Side-chain replacements in a minibinder against CheX

The binder covered a largely helical face of the chemotaxis protein CheX from Pseudogracilibacillus auburnensis, together with adjoining loops and a short strand. Methionines and aromatic residues lay among acidic side chains on this surface. All structures and binding outcomes here were computed, and none was measured.

Target sequence: MNQNSNSVTKLLNGTLSSIKTVVPINYQMEKPRILYEEFFLSFGVLVGITGDIKGKLVFTGDPTIFEAIGEKMYGMSLEGEMLLSFSGELGNMIAGGMSTKIAESGMDIDITTPTILQGETTLSGYKQALAIAANFENIGFMNTNLLLD

Starting binder sequence: SPSATARTIFLLVMPIFSEARRKIWKGEKEVIKLKRKKEENGDDDDDEKKISDAIRKILEGAEELLFLSSRPFVREVFKELKEEKRERERER

Structure prediction before any mutation:
Amino acid sequence: MNQNSNSVTKLLNGTLSSIKTVVPINYQMEKPRILYEEFFLSFGVLVGITGDIKGKLVFTGDPTIFEAIGEKMYGMSLEGEMLLSFSGELGNMIAGGMSTKIAESGMDIDITTPTILQGETTLSGYKQALAIAANFENIGFMNTNLLLD
Amino acid sequence: SPSATARTIFLLVMPIFSEARRKIWKGEKEVIKLKRKKEENGDDDDDEKKISDAIRKILEGAEELLFLSSRPFVREVFKELKEEKRERERER
């Protein structure tokens, strides 16, 4: 439906704008892709979305990309539990910034606290999914996955 | 080692920063929503009170961030961890 498509575009653009504000490393954003089947990951950060639109934001990638982002932000090495805690906070900051940006266009959503996903994981139960890869120069990729109910 | 204590403090502080940030963005969203309502429907005394309350919440979260980040033990933790990184880089 056209309203659902417009809302999805606002949510995506708000998320991309928030990434640009939050993440202090240069990157090239690739074109969005529609995901048609089950979503697989080995490491990621899940933030739930409720309100005017319902779904999940899932940031995925090799843990080393999250390590690099955190190292740039804090100037220190993040491993183990520190990396997990930082990765959750990164998801929180991106999603929180997104929610504020889309409020300017009249969309009202809330976000959940972040959940860390580790190990071979399959996510399902969504009606629509979009994925965008961010290529962080000479470091790696972080995928932003928008899973909509 | 001394850095084990610093890592423990980092893990204790990070959720507190997270909660303060959430307080700020919730207040910001409320201000934005109420300003849009005011533009569409005109002034309302109840809305002015709600805006004031939302701004107070933003300031509360900002004060929590500032207070925690300015505490000497937090600043020393971050300084110690940064010095460890520099030493490892020199050894490579």

The 92-residue binder met CheX through its first and third helices. Each round altered the template, meaning the best design so far, and was compared with it.

Round 1 tested K29D. Binder Lys29 had formed salt bridges with target Asp108 and Asp110, packed against Ser99 and hydrogen-bonded to the Ile109 backbone. The result was a large predicted loss. No reliable complex was modelled, plausibly because the aspartate brought negative charge to an acidic patch.

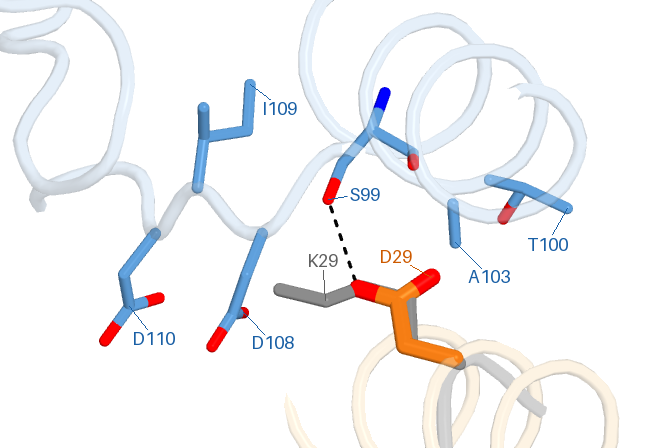
K29D near target Asp108, Ile109 and Asp110, with the old side chain gray, the new one orange and target residues blue. In every panel, a dashed line is a polar contact in that particular model; the description keeps to bonds found in a majority of the models.

Round 2 introduced K82R in the third helix, where the lysine had only grazed target Tyr74, Gly75 and Met76. Predicted binding was improved, and this became the template. The arginine hydrogen-bonded to the target's Tyr74 backbone and packed against Gly75, probably helped by its longer reach and broad guanidinium group.

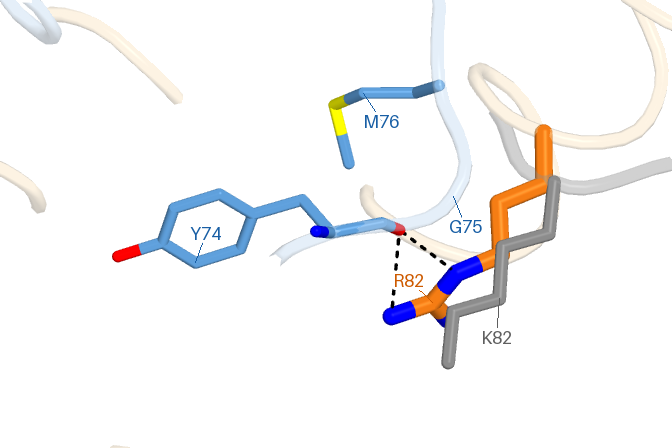
K82R beside target Tyr74, Gly75 and Met76.

In round 3, R82M replaced that arginine and its backbone hydrogen bond. The variant was expected to be a weaker binder. Methionine, which has no side-chain hydrogen-bond donor, made no lasting contact, and binder Phe78, Leu81 and Lys85 also lost some packing.

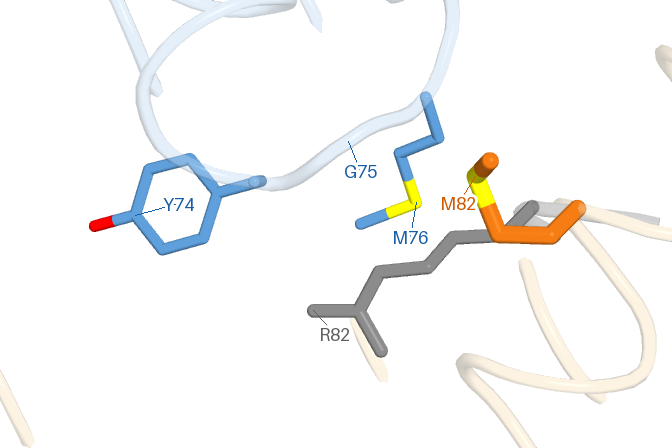
R82M with target Tyr74, Gly75 and Met76.

Round 4 tested R36E at a residue that had hydrogen-bonded to the backbone of target Glu104 and packed against Glu104 and Gly106. The replacement was predicted to impair binding. Glutamate scarcely reached this region, and was presumably too short and unsuitably charged to engage it.

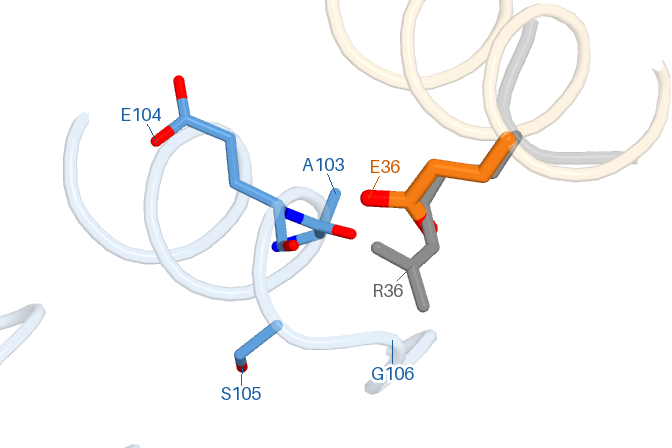
R36E near target Ala103, Glu104, Ser105 and Gly106.

Round 5 combined S18A+F78Y+K85M. Binder Ser18 had hydrogen-bonded to target Glu89, Phe78 had packed against target Tyr74 and Met76, and Lys85 had paired with target Glu71 while touching Met76. A large predicted loss followed. The alanine made only marginal contact, and the tyrosine and methionine made no persistent ones. The third helix appeared to have loosened its hold, but no single replacement could be blamed.

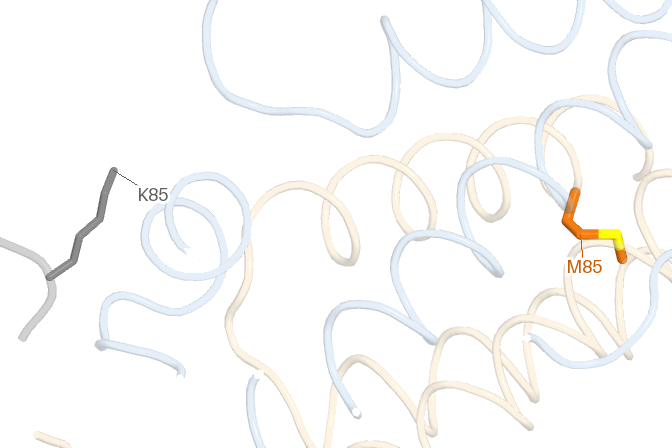
K85M, with the old binder superimposed on the new pose and no target residue near enough to draw.

Round 6 tried R82Q, again replacing the arginine bonded to the target's Tyr74 backbone. Predicted binding was reduced. Glutamine only brushed target Tyr74 and Gly75. Since lysine and methionine had also made little contact here, arginine's combination of length and hydrogen-bond donors seemed to matter more than charge or polarity alone.

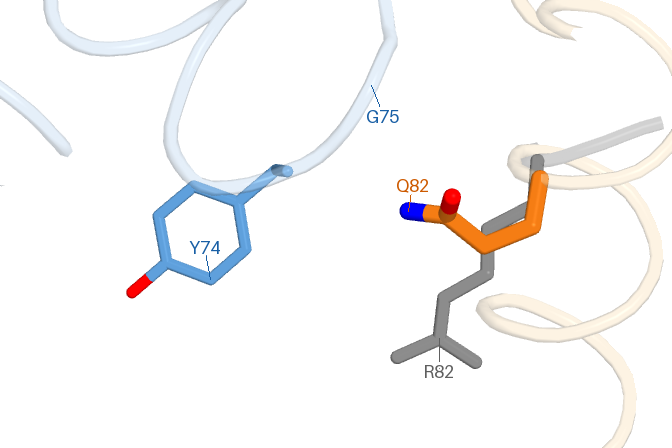
R82Q near target Tyr74 and Gly75, with the old binder superimposed on the new pose.

In round 7, L11V altered a first-helix leucine that had rested against target Glu81 and Met82. This gave a predicted gain and was carried forward. Valine kept that packing and added target Ser85, suggesting that a compact side chain fitted better, although binder Lys29 lost its salt bridge to target Asp108.

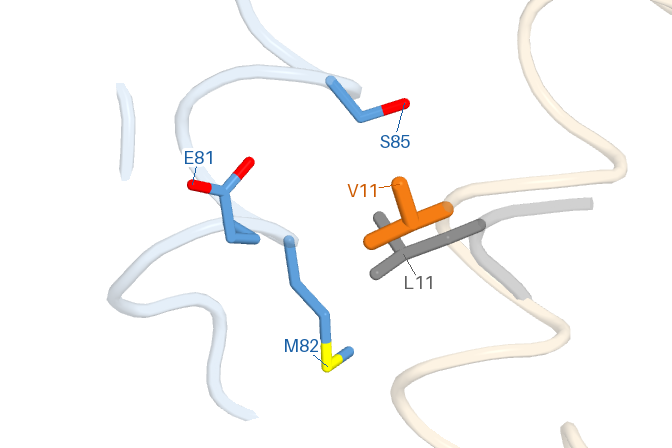
L11V against target Glu81, Met82 and Ser85.

Round 8 tested K29P. The lysine now touched target Ser99 and Thr100 and bonded to Asp110 and the Ile109 backbone. The replacement was predicted to impair binding. Proline retained only the Ser99 packing and may have strained the helix. A new salt bridge from binder Lys26 to target Asp110 apparently did not compensate.

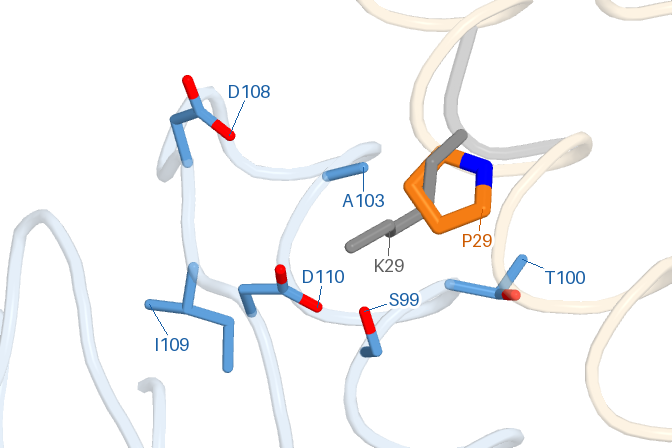
K29P near target Ser99, Thr100, Ile109 and Asp110.

Round 9 applied R88K to an arginine paired with target Glu79. Predicted binding was essentially unchanged, and the template was retained. Lysine formed no steady contact, suggesting that this peripheral salt bridge contributed little.

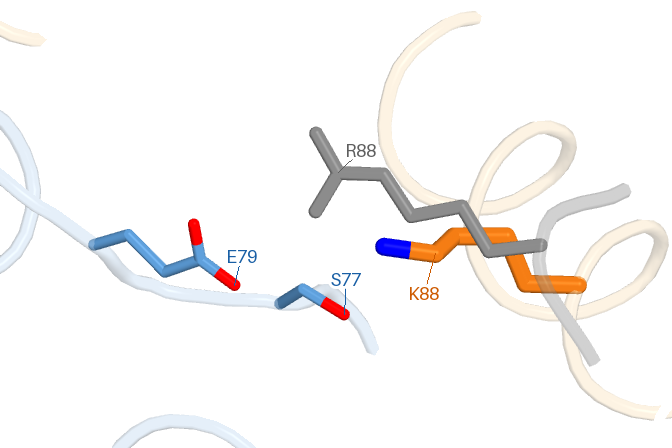
R88K near target Ser77 and Glu79.

Round 10 combined F10I+V11N+R22T. Binder Phe10 had packed against target Met76, Leu78 and Met82, and Val11 against target Glu81, Met82 and Ser85. Binder Arg22 had lain at the fringe of target Asn92 and Thr113. The variant was expected to be a much weaker binder, and its placement on CheX was uncertain. Losing an aromatic ring and adding a polar amide may have disrupted the hydrophobic patch, though the replacements were not tested separately.

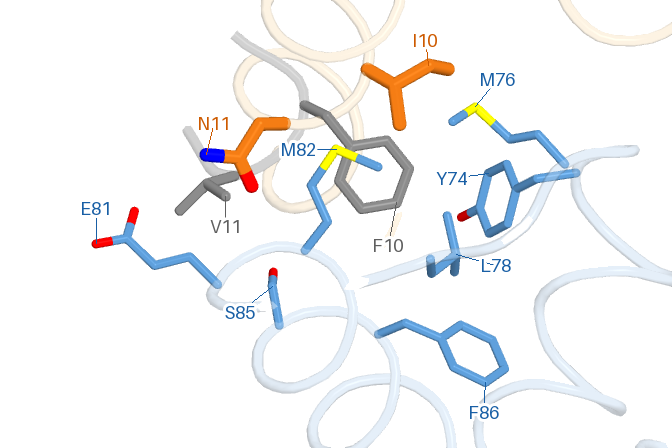
F10I+V11N near target Met76, Leu78, Glu81, Met82 and Ser85.

Round 11 tested K29R on the lysine that engaged target Ser99, Thr100, Ile109 and Asp110. The replacement was predicted to improve binding and entered the template. Arginine preserved those interactions, hydrogen-bonded to target Ser99 and added packing against Ala103 and Asp110. It probably kept the charge that aspartate and proline had lacked while bridging more groups than lysine could.

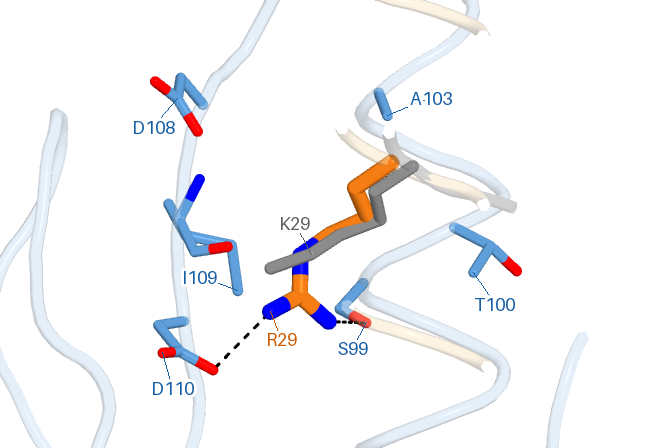
K29R among target Ser99, Thr100, Ala103, Ile109 and Asp110.

In round 12, R7L replaced an arginine that had packed against target Met82. The predicted loss was large. Leucine still touched that methionine, while binder Arg82 and Lys85 lost packing against target Met76 and Glu71, respectively. The local contacts did not explain so large an effect.

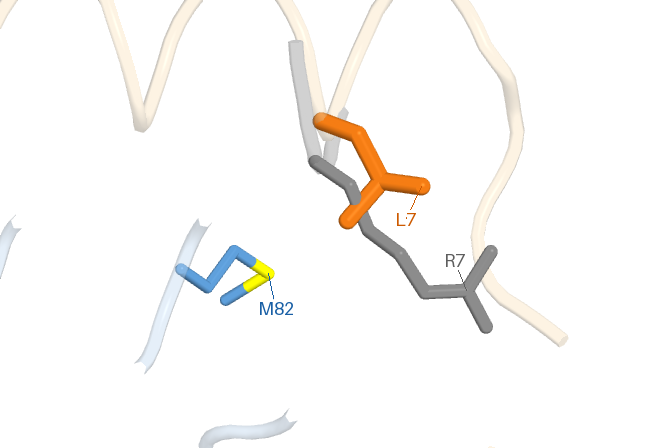
R7L beside target Met82.

Round 13 tested K85S, where the lysine had formed a salt bridge with target Glu71 and packed against Glu71 and Met76. Predicted binding stayed about level, and the serine was not adopted. It kept the Met76 contact and hydrogen-bonded to the target's Ser77 backbone, perhaps offsetting the lost ion pair.

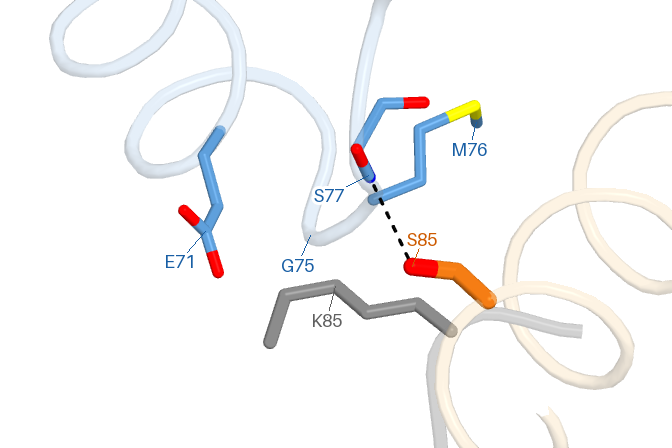
K85S near target Glu71, Gly75, Met76 and Ser77.

Round 14 combined P15K+S18T+W25F. Binder Pro15 had skimmed target Ser85, and Ser18 had hydrogen-bonded to target Glu89 and Asn92. Binder Trp25 had covered target Asn92, Met93, Gly96, Thr100 and Ile111. Together they produced a predicted gain and became the template. Threonine kept the hydrogen bonds and added packing against target Asn92 and Pro114, phenylalanine retained only Met93 and Gly96, and lysine made no stable contact. Binder Phe10 and Met14 also reached target Phe86. The first helix may have seated better, but the individual contributions were unresolved.

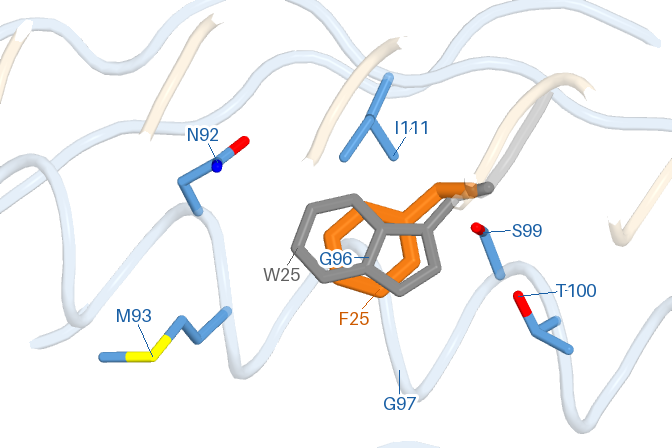
W25F near target Asn92, Met93, Gly96, Thr100 and Ile111.

Round 15 tested E89L on a binder glutamate lying close to the like-charged target Glu71. Predicted binding was unchanged, and the glutamate stayed. Leucine made no sustained contact, and any repulsion it relieved was probably minor.

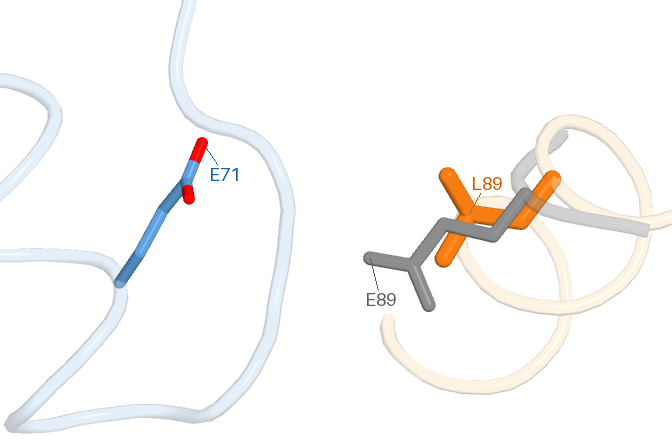
E89L near target Glu71.

Round 16 introduced E63Q in the second helix, at a position with no regular target contact. Neither a gain nor a loss was predicted, so the template stood. Glutamine likewise remained outside the interface, which likely explained the result.

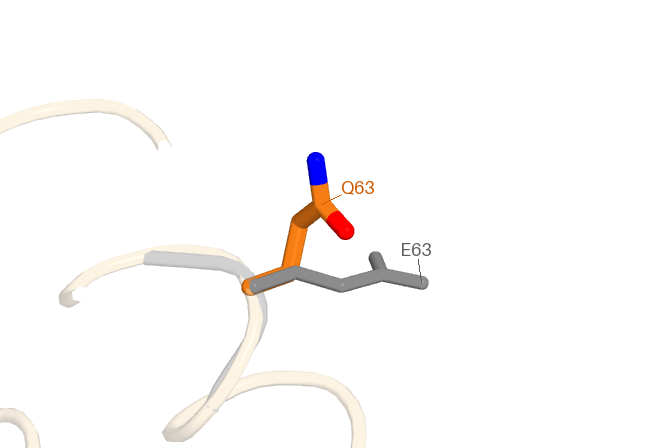
E63Q, with no target residue near enough to draw.

Round 17 repeated K85S on the newer template, whose lysine still engaged target Glu71 and Met76. Predicted binding again held steady, and the lysine was kept. Serine touched target Met76 and hydrogen-bonded to both the backbone and side chain of Ser77, while binder Arg88 lost its pairing with target Glu79. The exchanges appeared to balance.

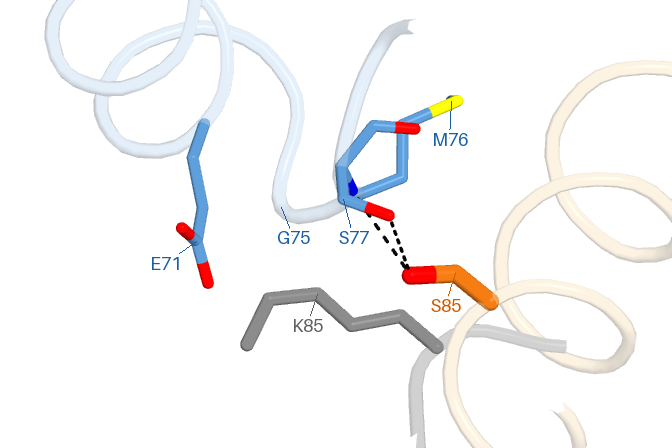
K85S with target Glu71, Gly75, Met76 and Ser77.

The best design was the round 14 template, carrying L11V+P15K+S18T+W25F+K29R+K82R. It had a confidently modelled interface and was expected to be a much stronger binder than the starting design.

Final binder sequence: SPSATARTIFVLVMKIFTEARRKIFKGEREVIKLKRKKEENGDDDDDEKKISDAIRKILEGAEELLFLSSRPFVREVFKELREEKRERERER

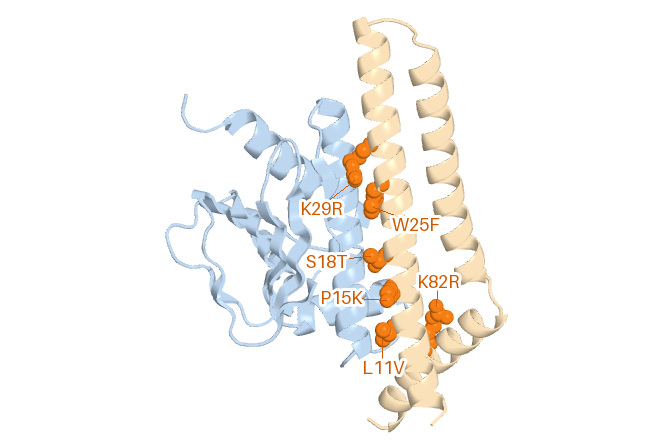
The final complex, with the target pale blue, the binder pale orange and side chains differing from the start as orange spheres.

Overall, the predictions favored long, positively charged side chains that could also bond to the target backbone. Binder Arg29 served target Ile109 and Asp110, Arg36 served target Glu104, and Arg82 served target Tyr74. They also favored keeping Arg7, for unclear reasons, and placing a compact valine at position 11.

Binder Phe10, Met14, Phe78 and Leu81 covered the hydrophobic patch around target Tyr74, Met76, Met82 and Phe86, while Thr18 and Arg21 engaged target Glu89, and Phe25 rested on target Met93 and Gly96. Support for these binder residues came only from contacts or combined replacements. Binder positions 63, 85, 88 and 89 tolerated the single replacements tried. The predictions argued against acidic residues at binder positions 29 and 36, proline at 29, leucine at 7, and methionine or glutamine at 82.